# Reading mutations in a nanobody against ribosomal protein bS20

Target, bacterial small ribosomal subunit protein bS20: MPNIKSAKKRVLVSKRRNAENTAKKSRVKTAVKKYNAAIAAGDVALAEQLLPATVSVIDRATSDGVFHPNTAARKKATLCRALDKLKKNA

Starting nanobody: QVQLQESGGGSVQAGGSLRLSCVASGSFSGIIYMDWYRQAPGKQRELVAGIASTGYTIYGDFVKGRFTISRDNAKNTVYLQMDSLKPEDTAVYYCAALVQDPSGDYDFYWGHGTQVTVSS

The site is a mostly helical surface of the target, mixing small and hydrophobic side chains with basic ones. All structures and binding outcomes here are computed, and none has been measured. Numbering is sequential along each chain. Mutations are always in the nanobody, and the parent is the best design so far.

## D35E, L98F, F108I

Q: Asp35 forms a salt bridge with target Lys34, while Leu98 and Phe108 touch target Ala53 and Arg27, respectively. Do D35E, L98F and F108I enhance predicted binding?

A: No, it is greatly diminished. The mutant has no reliable pose, and no single mutation can be blamed.

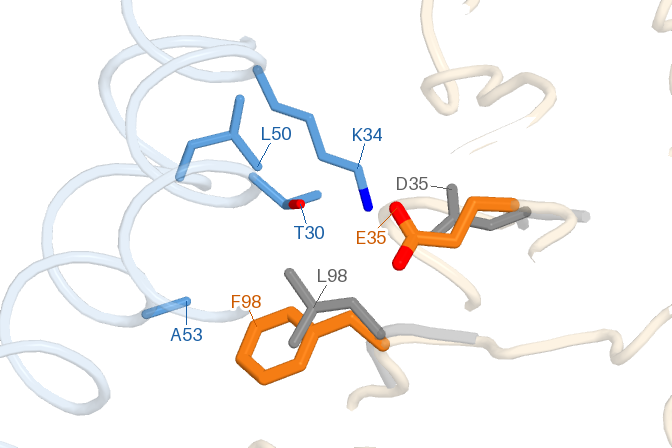
L98F and D35E on the parent's pose near target Lys34 and Ala53, with old side chains gray, new ones orange and target residues blue. In every panel, a dashed line is a polar contact in that particular model; the text counts only contacts that most of the models share.

## Y33L, Y59G, F108Q

Q: Tyr33 lies against target Lys34 and Leu50, Tyr59 makes a backbone hydrogen bond with target Lys33, and Phe108 meets target Arg27. Is the Y33L/Y59G/F108Q mutant expected to keep, gain or lose binding?

A: Likely to lose it. Its placement is uncertain, and any of the three lost rings could matter.

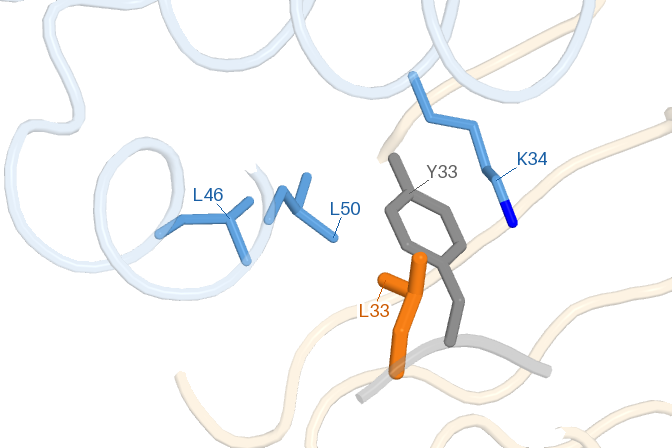
Y33L with target Lys34, Leu46 and Leu50.

## I32T, Y33F, Y106D

Q: Ile32 touches target Gln49, Tyr33 target Lys34 and Leu50, and Tyr106 target Pro52 and Ala53. With I32T, Y33F and Y106D, is predicted binding stronger or weaker?

A: Much weaker, with no dependable pose. Added polarity at 32 and 106 or the missing hydroxyl at 33 could be responsible.

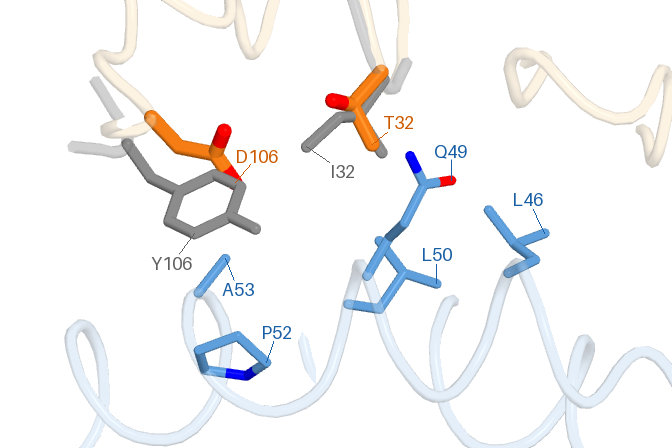
Y106D and I32T on the parent's pose near target Gln49, Pro52 and Ala53.

## Y33R, L98H, F108H

Q: Tyr33 covers target Lys34 and Leu50, Leu98 meets target Ala53, and Phe108 target Arg27. Do Y33R, L98H and F108H help or hurt predicted binding?

A: They hurt badly, leaving no trustworthy pose. More polar side chains may suit these packing positions poorly.

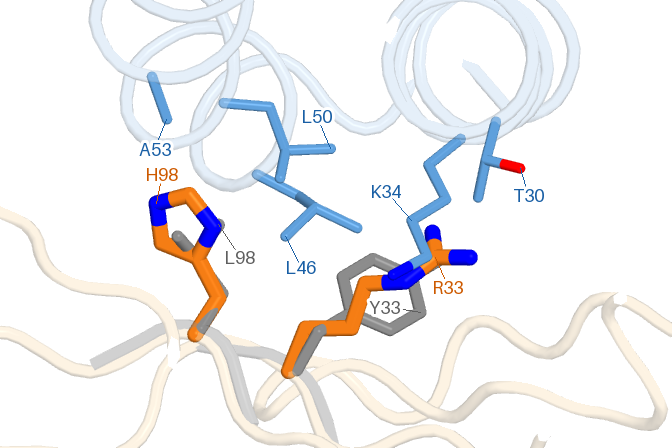
Y33R and L98H on the parent's pose near target Lys34, Leu50 and Ala53.

## I32L

Q: Ile32, in CDR1, rests on target Gln49. Does I32L enhance predicted binding?

A: No, it is diminished, and the pose is uncertain. Leucine only moves a branch point, and the contacts do not explain the loss.

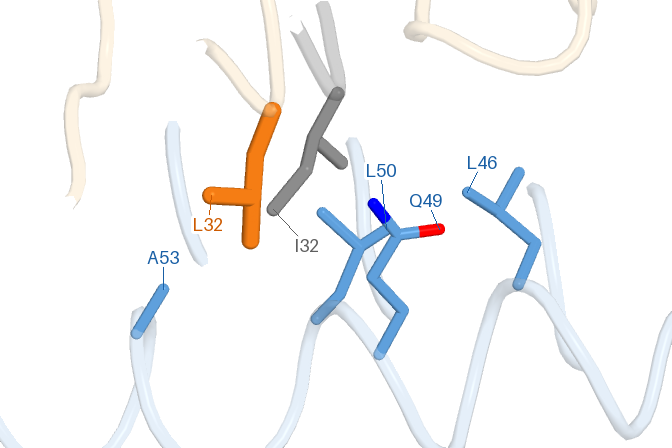
I32L with target Gln49 and Leu50.

## Y33R

Q: Tyr33 lies across target Lys34 and Leu50. Should Y33R alone keep, gain or lose binding?

A: It is predicted to lose a great deal, with no reliable pose. Arginine probably packs less well than the ring, and it brings positive charge near a lysine.

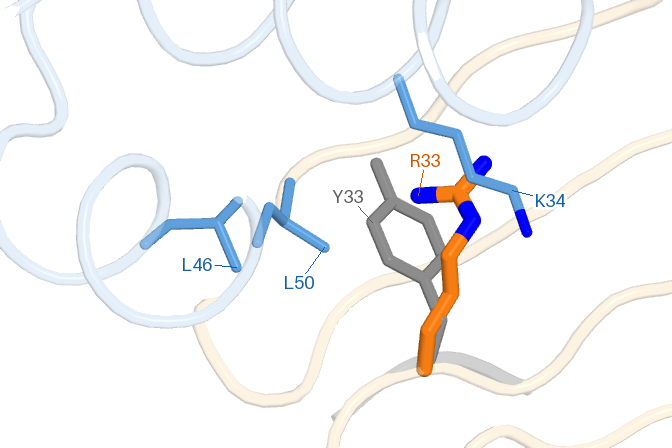
Y33R on the parent's pose near target Lys34 and Leu50.

## D105Q, Y106A, D107Y

Q: In CDR3, Tyr106 touches target Pro52 and Ala53, while Asp105 and Asp107 make no lasting target contact. With D105Q, Y106A and D107Y, is predicted binding stronger or weaker?

A: Much stronger, and this mutant becomes the parent. None of the new residues holds a steady target contact, so contacts do not explain the gain. Shedding two charges and moving a ring may let the loop settle differently.

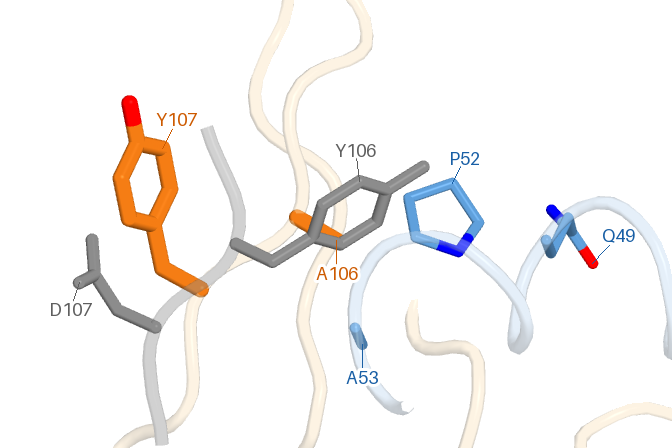
Y106A and D107Y with target Gln49, Pro52 and Ala53.

## D35R, I58Y, L98H

Q: Asp35 pairs with target Lys34, Ile58 touches target Lys33 and Lys34, and Leu98 meets target Ala53. Do D35R, I58Y and L98H help or hurt predicted binding?

A: They hurt badly, and no clear pose emerges. Charge reversal opposite target Lys34 is a plausible cause, though it is not tested alone.

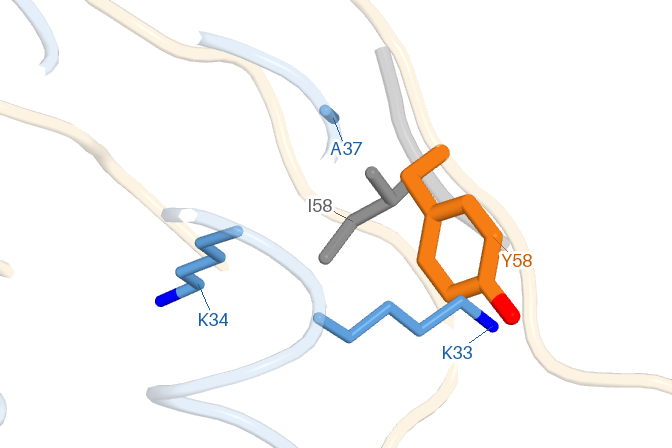
I58Y on the parent's pose near target Lys33, Lys34 and Ala37.

## I32L with Gln105, Ala106 and Tyr107

Q: Ile32 now touches target Leu50 as well as Gln49. Does I32L enhance predicted binding in this parent?

A: No, it is sharply diminished, without a dependable pose. Isoleucine's shape may fit this arrangement better.

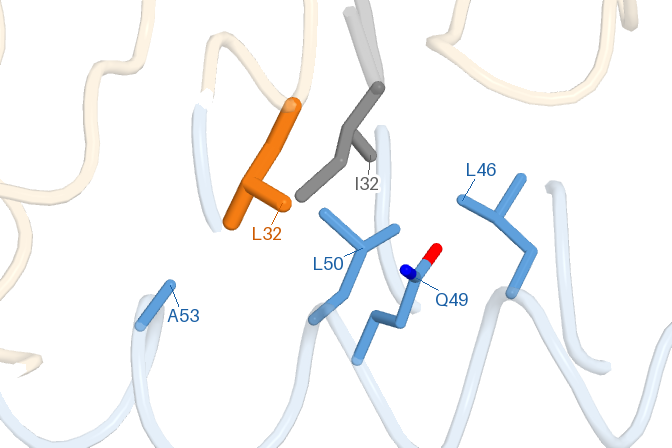
I32L beside target Leu46, Gln49 and Leu50.

## I32F, Y33L, Y56A

Q: Ile32 meets target Gln49 and Leu50, Tyr33 target Lys34 and Leu50, and Tyr56 target Ala41, Asp43 and Leu46. Is the I32F/Y33L/Y56A mutant expected to keep, gain or lose binding?

A: Likely to lose much of it, and its placement is uncertain. Extra bulk at 32 or the loss of either tyrosine may disturb the packing.

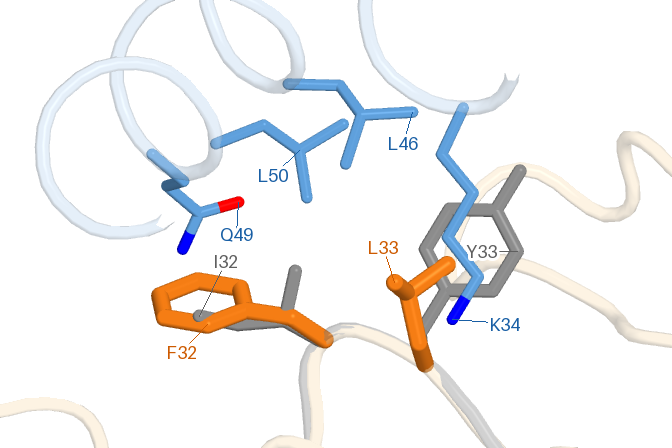
I32F and Y33L on the parent's pose near target Lys34, Gln49 and Leu50.

## I32S

Q: Ile32 sits against target Gln49 and Leu50. With I32S, is predicted binding stronger or weaker?

A: Much weaker, with no reliable pose. Small, polar serine probably leaves target Leu50 poorly covered.

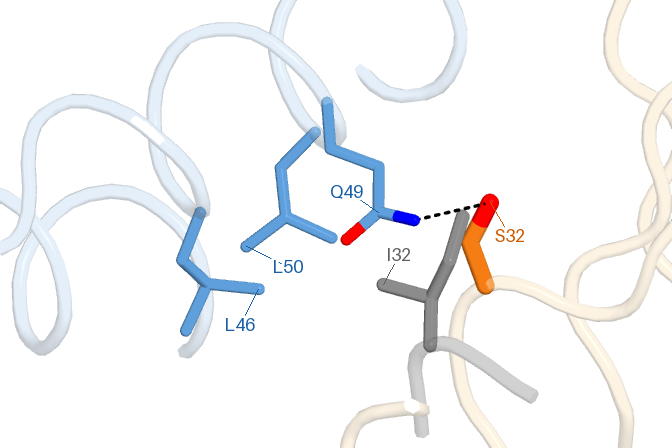
I32S with target Gln49 and Leu50.

## L98F

Q: Leu98, in CDR3, touches only Ala53 on the target. Does L98F alone help or hurt predicted binding?

A: It helps, and this mutant becomes the parent. Phe98 reaches target Ala31, Leu50, Ala53 and Val57, apparently filling a hydrophobic patch that leucine could not span.

The pose also shifts. Nanobody Ser53 and Gln105 gain hydrogen bonds to target Gln49 and Ser56, respectively, and Thr54 meets target Leu46. Contacts with target Thr22, Thr30 and Asp43 are lost from nanobody Gln44, Leu47 and Tyr56. The earlier loss involving L98F may reflect its companion mutations or the different parent.

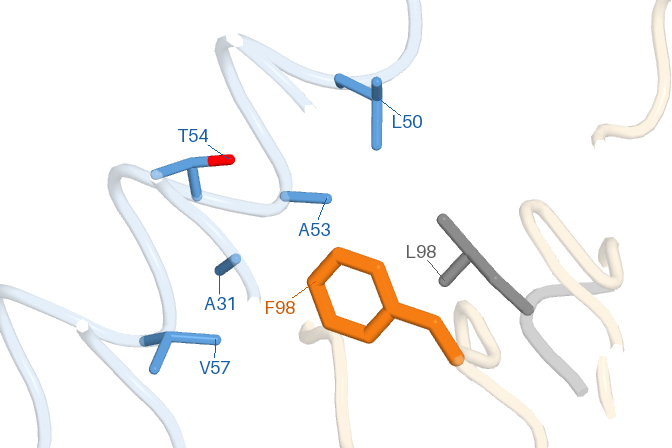
L98F with target Ala31, Leu50, Ala53 and Val57.

## I32L with Phe98

Q: Ile32 still touches target Gln49 and Leu50. Does I32L enhance predicted binding now?

A: Yes, it is enhanced, and Leu32 is carried forward. It touches only target Leu50, so no added contact explains the gain. The same mutation lost twice before, which suggests that the shifted pose changes which shape fits.

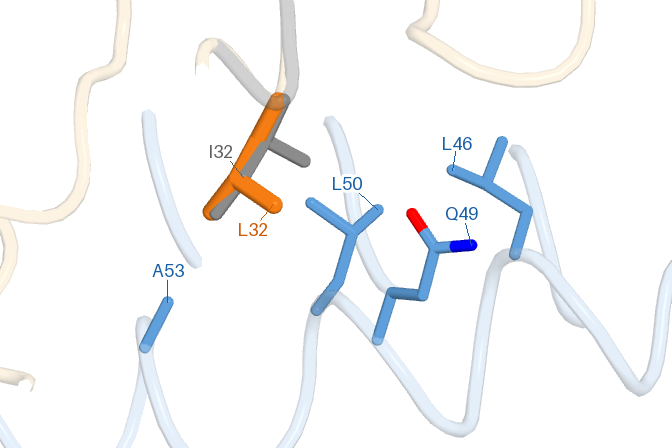
I32L near target Gln49, Leu50 and Ala53.

## F108I

Q: Phe108 now spans target Arg27, Thr30 and Ala31. Is F108I expected to keep, gain or lose binding?

A: Likely to lose a great deal. Ile108 reaches only target Arg27, Phe98 leaves target Ala31, and Gln105 loses its bond to target Ser56. New contacts from nanobody Tyr56, Ile58 and Gln100 do not compensate. The broad ring probably helps seat CDR3.

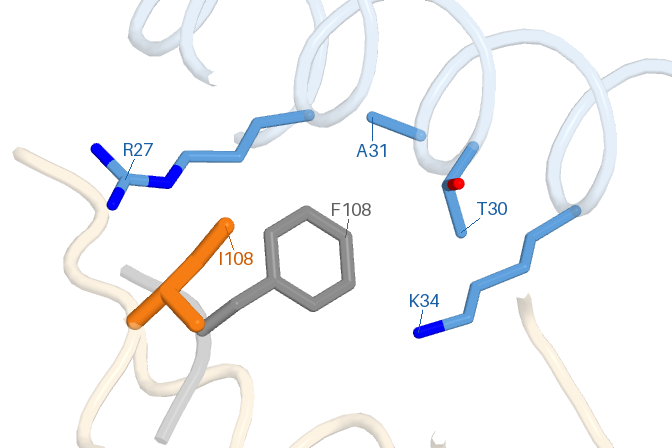
F108I with target Arg27, Thr30 and Ala31.

## Y107I

Q: Tyr107 now lies against target Arg60. With Y107I, is predicted binding stronger or weaker?

A: Much weaker. Ile107 finds no lasting contact, and nanobody Ser53, Thr54 and Phe98 each lose one, although Tyr56, Ile58 and Gln100 gain others. An aromatic ring can stack against arginine, which may be what isoleucine lacks.

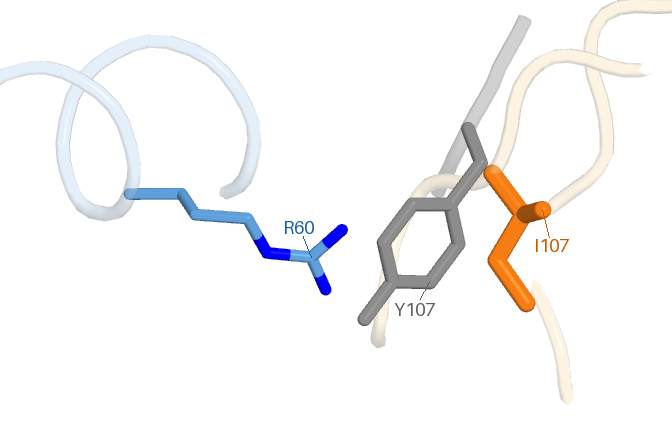
Y107I with target Arg60.

## Y56F

Q: Tyr56, in CDR2, rests on target Ala41 and Leu46. Does Y56F help or hurt predicted binding?

A: Neither, so the parent stays. Phe56 keeps both contacts and adds target Ala37, suggesting that the hydroxyl is dispensable in this pose.

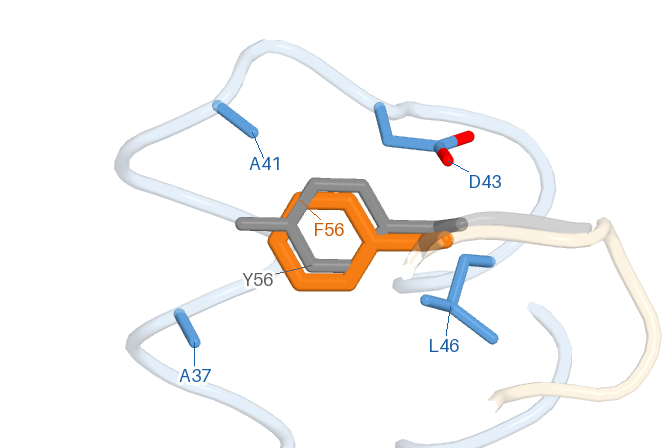
Y56F with target Ala37, Ala41 and Leu46.

## What this target wants

The best design carries I32L, L98F, D105Q, Y106A and D107Y. It has a confidently modelled interface and is predicted to bind far better than the starting nanobody.

Final sequence: QVQLQESGGGSVQAGGSLRLSCVASGSFSGILYMDWYRQAPGKQRELVAGIASTGYTIYGDFVKGRFTISRDNAKNTVYLQMDSLKPEDTAVYYCAAFVQDPSGQAYFYWGHGTQVTVSS

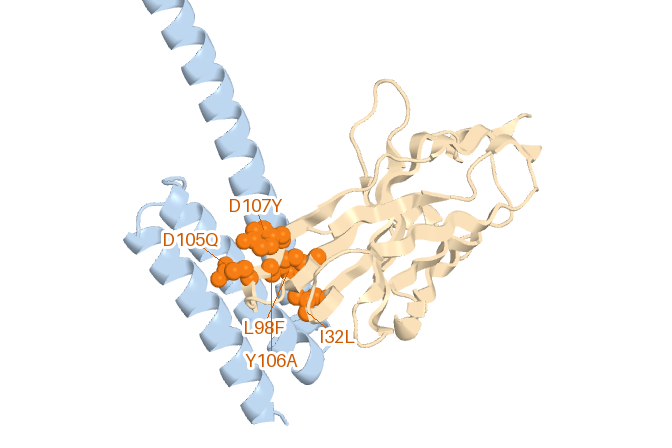
The final complex, with the target pale blue, the nanobody pale orange and mutated side chains as orange spheres.

The predictions favor aromatic rings in CDR3: Phe98 on the hydrophobic patch around target Leu50 and Val57, Tyr107 against target Arg60, and Phe108 over target Arg27, Thr30 and Ala31. Gln105 and the backbone of Ala106 hydrogen-bond to target Ser56 and Arg60, though neither mutation is tested alone.

In CDR1, they favor Tyr33 over target Lys34 and Leu50, and an aliphatic residue at 32, with leucine preferred only once Phe98 is present. Asp35 retains its salt bridge to target Lys34. In CDR2, either tyrosine or phenylalanine at 56 covers target Leu46, and Ser53 hydrogen-bonds to target Gln49.

The predictions argue against arginine at 33, serine at 32, and isoleucine in place of the rings at 107 and 108. Mutants altering Asp35 or placing histidine at 98 also fare poorly, but each carries other mutations, so those warnings are less certain.